Scientist: Which surface of the target, a bacterial pectin degradation protein, does this nanobody cover?

The target sequence: MFVLDSQIASEELDNGVVRKIKGYIDDLMLVELTWKAGQEGVLHHHPHRQCDYVVKGRFEVTLGGEKRALGPGDCFYVKADVPHGVKALEDGGVLLDIFTPMREDFIK

The starting nanobody: QLQLVESGGGLVQAGGSLRLSCTASGSTYIMGWFRQGPGKEREFVAVIFVSDGFTYYVDSVKGRFTISRDNAKNTLYLQMNSLKSEDTAVYYCAAAATRYTSFDYWGKGTRVTVSS

Predicted structure:
């Protein structure tokens, strides 16, 4: 299955972050998030395992109570139900979020 | 301004138990315990989400430590059982007042010393 970025609808979330669901197959999902400086993701937990990759910009990441600034090429991995949250440090920051199982709550 | 006041630290023999308390002066979204051992960086210990009661622990304390909260007293607890010398640290209470921040508010800490 191919997914072309020009054909993906974007959605602005309540915190102003722009989300593109890049697709999913079976239990694997890819999501792209675009951020403005100072925007924060909700500090939360969920059973879905997650891998994040910083495409662009800088982010302050909270993971299991640790805090670290990440830049392009850096990643973090979230085991099931580990608390995590993100704060964008620069305008135009881009994160890729990979979930397994897929976040069905995103496609309603 | 959210204020956090810890108590309950002290000297305890290995294998013993200790209960830490932390009273918050206002509403919290998430509360937790951190610790800093001699010559070490501060590390996460445990967290509780106030809204759903979900708890999470660092692996080294699972099964030995229990985080809990008394909503009526706005008080966070850490029950520490089967204490080891590695648990010797200054323990800090921490909180986020909203879901948009992690831990922006910190107590002054309470010292726990575990003797062999």
């Amino acid at each position: 299955m191919f997914v072309l970025d020009s054909q993906i609808a974007s959605e602005e979330l309540d915190n102003g972050v722009v989300r593109k669901i890049k697709g999913y197959i079976d239990d694997l999902m890819l999501v792209e998030l675009t951020w403005k400086a100072g925007q924060e993701g909700v500090l939360h937990h969920h059973p879905h395992r997650q891998c994040d990759y910083v495409v662009k910009g800088r982010f302050e990441v909270t993971l299991g109570g640790e805090k670290r600034a990440l830049g392009p090429g850096d990643c973090f991995y979230v085991k099931a139900d580990v608390p995590h949250g993100v704060k964008a440090l620069e305008d135009g920051g881009v994160l890729l979020d990979i979930f397994t199982p897929m976040r069905e709550d995103f496609i309603k | 301004q959210l204020q956090l006041v810890e108590s309950g630290g002290g000297l305890v023999q290995a294998g013993g138990s200790l209960r830490l308390s932390c009273t918050a002066s206002g509403s919290t979204y998430i509360m937790g315990w951190f610790r800093q051992g001699p010559g070490k960086e501060r590390e996460f210990v445990a967290v509780i989400f106030v809204s759903d009661g979900f708890t999470y622990y660092v692996d080294s304390v699972k099964g030995r430590f229990t985080i809990s909260r008394d909503n009526a007293k706005n008080t966070l607890y850490l029950q520490m059982n089967s204490l080891k010398s590695e648990d010797t640290a200054v323990y800090y209470c921490a909180a986020a007042a909203t879901r948009y921040t992690s831990f922006d508010y910190w107590g002054k800490g309470t010292r726990v010393t575990v003797s062999s």

Colleague: Mostly loops. Binder F49 lies against target L43, H44, H45 and P83, flanked by binder I30, F54 and Y56, while binder D52 hydrogen-bonds to target H45. Numbering runs sequentially along each chain, without an antibody scheme. All structures and binding effects here are computed, not measured.

Scientist: Round one swaps Y29->V, Y56->N and T101->N. Y56 rests on target G64, V82 and P83; Y29 grazes target V42 and L43, and T101 target E40. Is that bad news for predicted binding?

Colleague: Yes, predicted binding falls, and no reliable pose emerges. Losing the Y56 ring may matter, but the three swaps can't be separated.

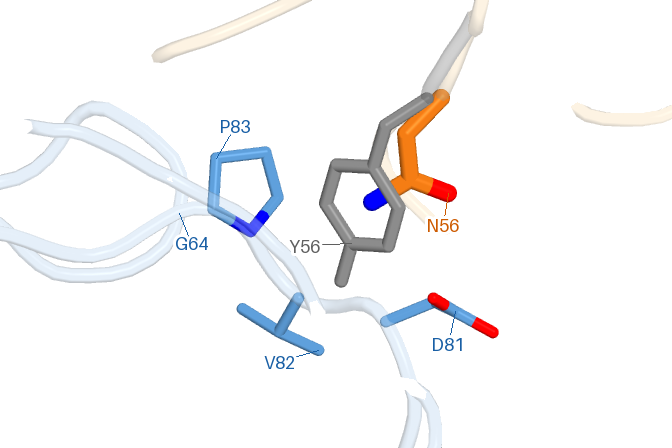
Y56->N near target G64, V82 and P83, with the old side chain gray, the new one orange and target residues blue. Dashes in these pictures mark polar contacts in a single prediction; the discussion ignores those that don't recur across predictions.

Scientist: Is the variant with Y56->D, R99->H and S102->A predicted to bind more weakly or more strongly than the parent, our best design so far? The same ring goes; R99 brushes target G41 and V42, and S102 has no steady partner.

Colleague: More weakly, the prediction says, with the pose uncertain. A charged aspartate probably suits the nonpolar side chains of target V82 and P83 poorly, though the other swaps may contribute.

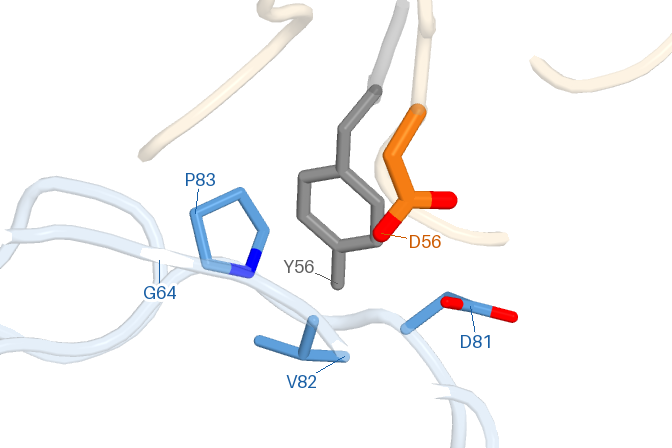
Y56->D beside target G64, V82 and P83.

Scientist: Gain, loss or no change from F49->M alone, replacing the ring on target L43, H44, H45 and P83?

Colleague: A predicted loss, with no dependable placement. Methionine is hydrophobic too, so the site seems to want a flat, rigid ring.

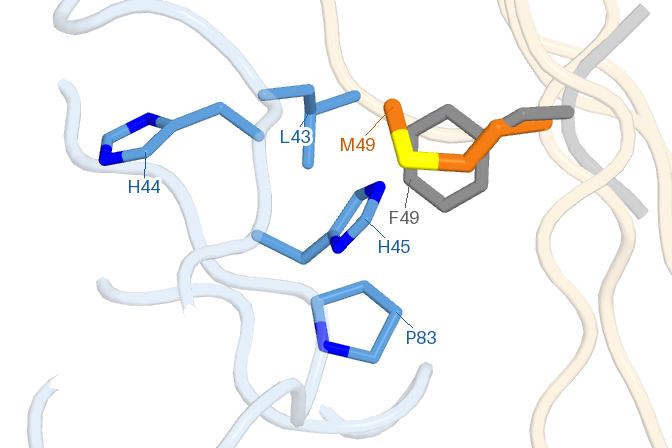
F49->M beside target L43, H44, H45 and P83.

Scientist: F54->V, R99->S and Y100->F: good or bad for computed binding? F54 covers target H45 and D81; R99 skims target G41 and V42, and Y100 target E40.

Colleague: Bad; modelled binding drops and the new contacts are unclear. Valine may be too short to cover the histidine, but that swap isn't isolated.

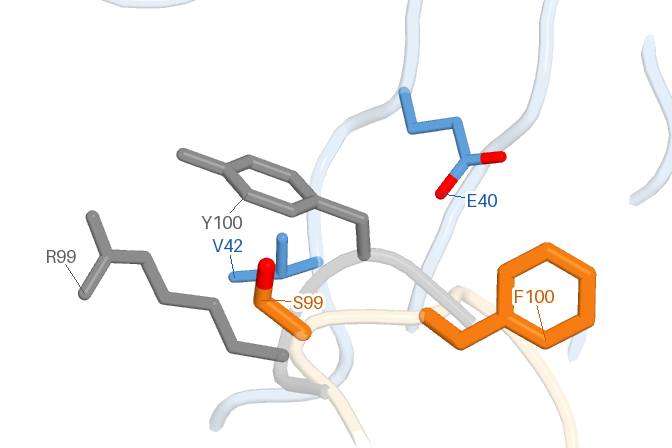
Y100->F and R99->S near target E40 and V42.

Scientist: Would Y56->F, removing just the hydroxyl from the ring on target G64, V82 and P83, make modelled binding worse or better?

Colleague: Neither, by prediction, so the parent stays. Phenylalanine loses target G64 but keeps V82 and P83, suggesting that the ring matters more than its hydroxyl.

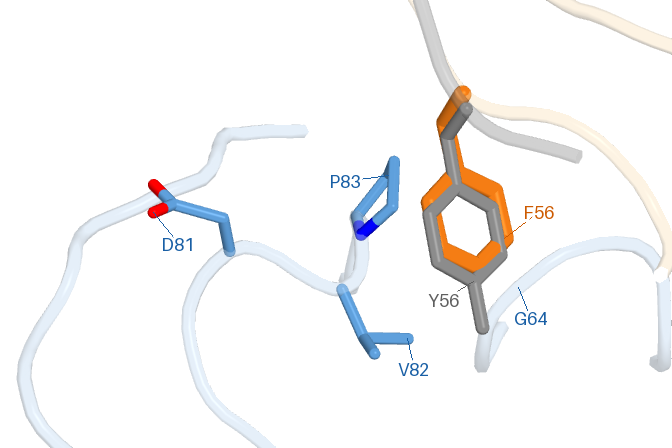
Y56->F beside target G64, V82 and P83.

Scientist: Is F49->M with T101->N bad news? F49 sits on target L43 through H45 and P83, and T101 just reaches target E40.

Colleague: Yes, binding is expected to weaken, and the pose is unresolved. Methionine alone already does that, and the asparagine evidently brings no rescue.

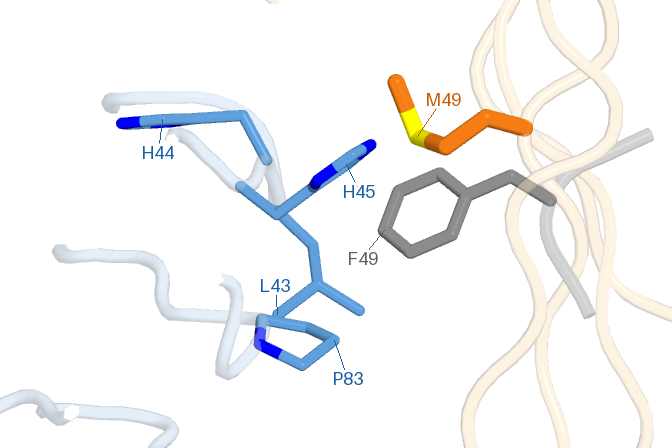
F49->M against target L43, H44, H45 and P83.

Scientist: Would T101->P, at that glancing contact with target E40, make predicted binding weaker or stronger?

Colleague: It's roughly equal in the prediction, so the swap isn't kept. Proline settles on target V42 and L43, and binder Y100 also meets V42. These extra contacts bring no clear benefit, and why is uncertain.

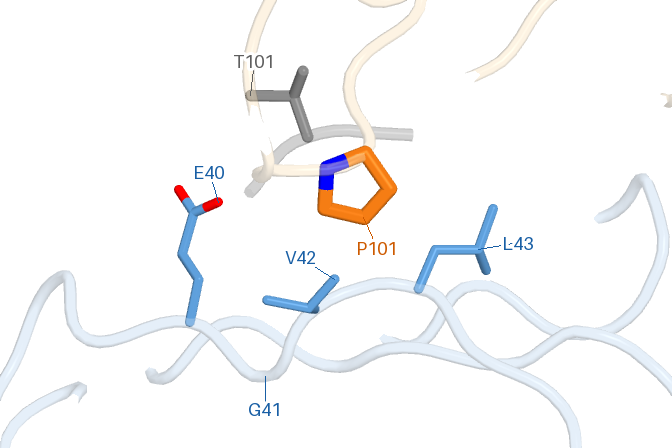
T101->P near target E40, G41, V42 and L43.

Scientist: Gain, loss or no change from F103->K? F103 has no steady contact with the target.

Colleague: A computed gain, and this becomes the parent. Lysine has no steady contact either, so the interface contacts don't explain it.

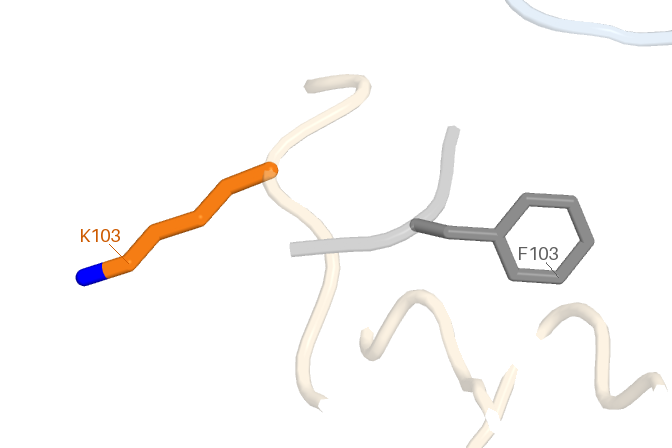
F103->K, with no target residue near enough to draw.

Scientist: F54->Y, A97->P and R99->S: good or bad? In this parent F54 lies on target H45, D81 and P83, A97 has no lasting contact, and R99 grazes target V42.

Colleague: Bad; predicted binding drops, leaving no trustworthy pose. Proline restricts the backbone and might distort the binder's third binding loop, but no swap can be singled out.

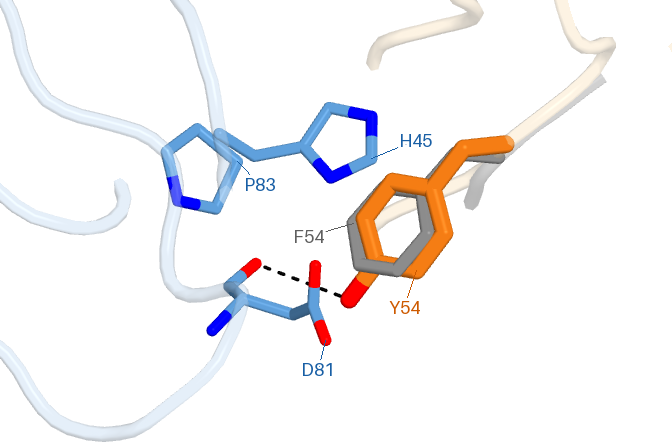
F54->Y beside target H45, D81 and P83.

Scientist: Round ten combines I30->W, F54->Y and D104->T. I30 touches target L43, F54 has those same partners, and D104 has no steady one. Worse or better?

Colleague: Better, by prediction, and all three carry forward. W30 still rests on target L43, and T104 stays unengaged. Y54 lies against target H45 and D81, adding a hydrogen bond to the D81 backbone. That bond plausibly helps, though the gain belongs to the set. Tyrosine can evidently fit here, which casts suspicion on its companions in the previous round.

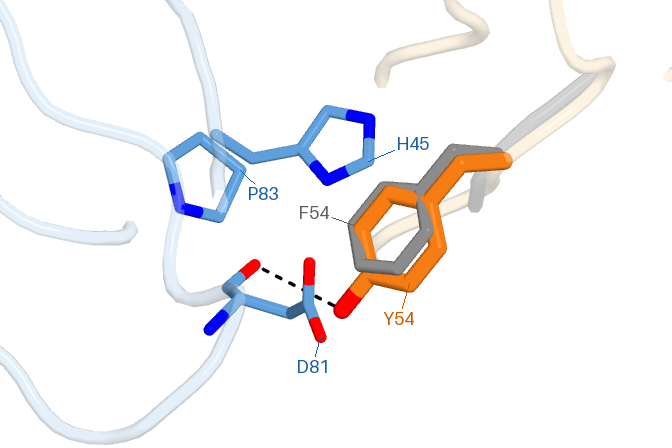
F54->Y with target H45, D81 and P83.

Scientist: Binder S102 now hydrogen-bonds to target E40 and nestles against E40 and V42. Is S102->R bad news?

Colleague: Yes, modelled binding weakens. Arginine only brushes target Q39 and E40, and the hydrogen bond disappears. Opposite charges don't guarantee a salt bridge; this side chain is probably too long for the spot.

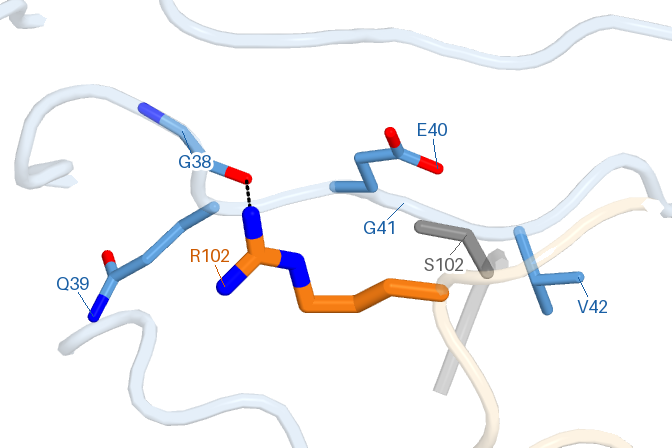
S102->R near target Q39, E40 and V42.

Scientist: Would A96->L, T98->I and Y100->L be expected to weaken binding or strengthen it? A96 and T98 lightly touch target V42, and Y100 leans on target D14.

Colleague: Predicted binding is far weaker. L96 presses on target V42, but I98 and L100 hold no steady contact. Binder Y29 also comes off V42, and S102 loses its bond to target E40. The new hydrophobic side chains may together shift the loop away from its partners.

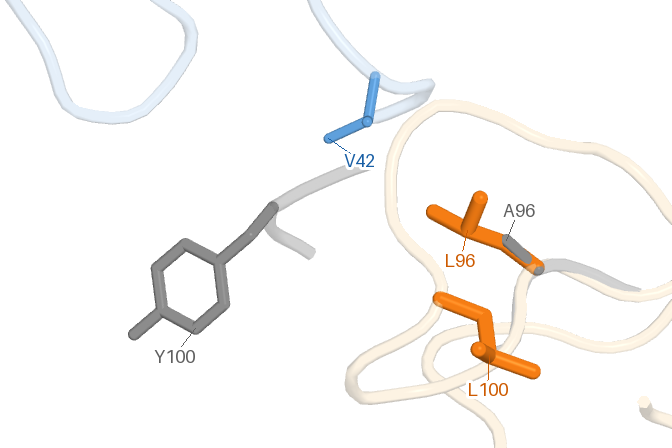
Y100->L and A96->L with target V42.

Scientist: Gain, loss or no change from V47->W, Y56->T and S102->H? V47 skims target L43 and P83, Y56 covers target G64, V82 and P83, and S102 bonds to target E40.

Colleague: A large predicted loss, with no credible pose. Crowding by tryptophan, the missing ring and removal of the bonding serine could each contribute.

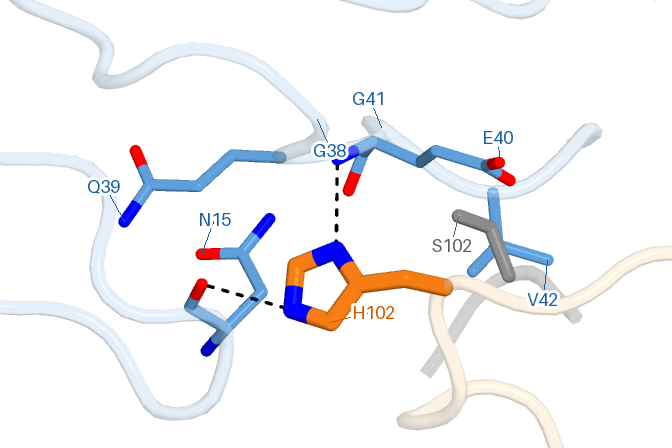
S102->H near target N15, E40 and V42.

Scientist: Would T101->Y make predicted binding worse or better? T101 now only grazes target V42.

Colleague: Better, as modelled, giving a new parent. Y101 fits against target L13, N15, V17, L33, W35 and G41, and its backbone hydrogen-bonds to that of N15. The ring probably fills a largely hydrophobic pocket that threonine and proline don't reach.

Other contacts shift too. Binder Y29 moves from target V42 to H44, W30 bonds to the target's L43 backbone, and A96 settles on target V42. Binder Y100 leaves target D14, and S102 gives up its bond to target E40, so that bond appears dispensable in this arrangement.

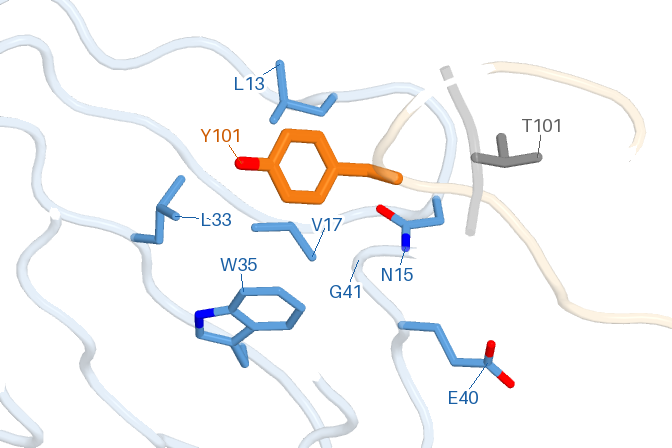
T101->Y among target L13, N15, V17, L33 and W35.

Scientist: Are A96->V, R99->S and S102->T bad news? A96 sits on target V42, R99 is near the similarly charged target R103, and S102 brushes target N15, E40 and V42.

Colleague: Yes, expected binding falls despite removing that possible repulsion. V96 keeps target V42, S99 grazes it, and T102 just reaches target E40. Binder Y100 regains target D14, but Y101 loses target L13, V17 and W35. Together the swaps seem to draw that tyrosine partly out of its pocket.

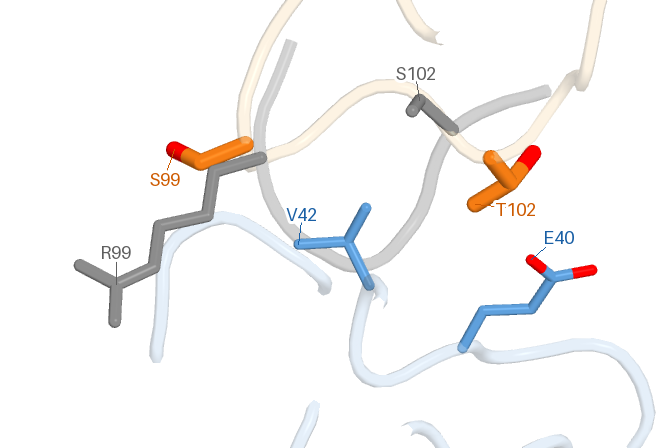
S102->T and R99->S near target E40 and V42.

Scientist: T28->A and D52->E: good or bad for modelled binding? T28 has no steady partner, and D52 hydrogen-bonds to target H45.

Colleague: Good; predicted affinity rises, and both are kept. A28 stays unengaged and E52 retains the bond. Binder R42 gains a backbone hydrogen bond to target K67, while Y54 stops resting against target D81. The longer glutamate may let the binder settle differently, but neither swap is tested alone.

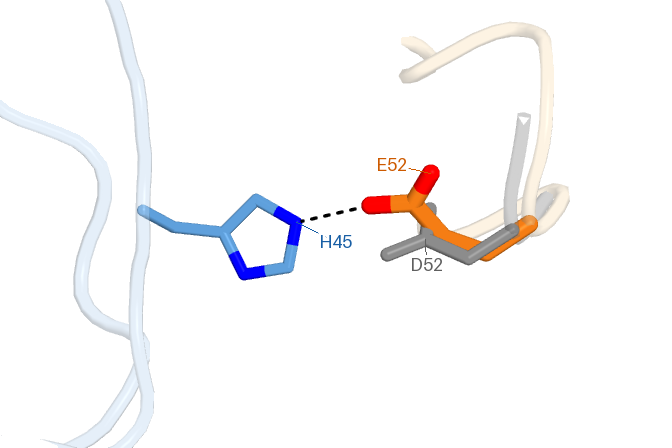
D52->E beside target H45.

Scientist: Which design is best overall?

Colleague: This one, predicted to bind far better than the start, with a confidently modelled interface. It carries T28->A, I30->W, D52->E, F54->Y, T101->Y, F103->K and D104->T.

Its sequence: QLQLVESGGGLVQAGGSLRLSCTASGSAYWMGWFRQGPGKEREFVAVIFVSEGYTYYVDSVKGRFTISRDNAKNTLYLQMNSLKSEDTAVYYCAAAATRYYSKTYWGKGTRVTVSS

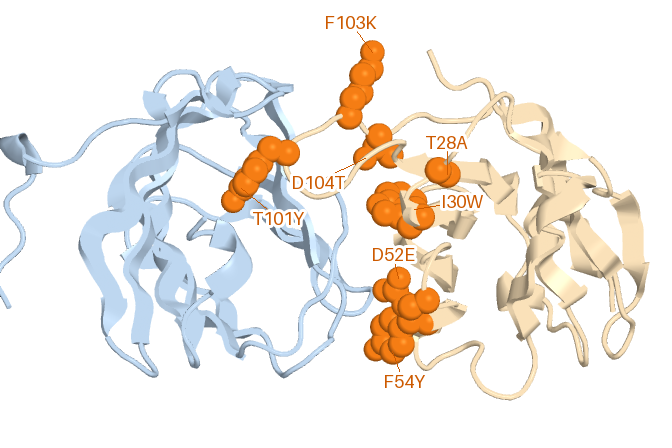
The final complex, with the target pale blue, the binder pale orange and side chains that differ from the start as orange spheres.

Scientist: So what does this target want from a binder?

Colleague: The predictions favor aromatic rings over its loops: phenylalanine at binder position 49 on target L43 through H45 and P83, tyrosine at 54 beside target H45, and tyrosine or phenylalanine at 56 on target P83. They also favor tyrosine at 101, reaching the pocket around target L33 and W35. Single swaps give the clearest support for 49 and 101, and for lysine at 103, which remains unexplained.

Polar contacts surround those rings in the final model. Binder E52 bonds to target H45, W30 to the target's L43 backbone, Y100 to target V42, R103 and D105, and binder S102 and T104 to target E40. Binder E41 forms a salt bridge with target K67.

The predictions disfavor methionine at 49 and arginine at 102, where a small serine seems to fit. Less certainly, because those swaps come in groups, they discourage removing the rings at 54, 56 and 100, enlarging A96 or replacing R99.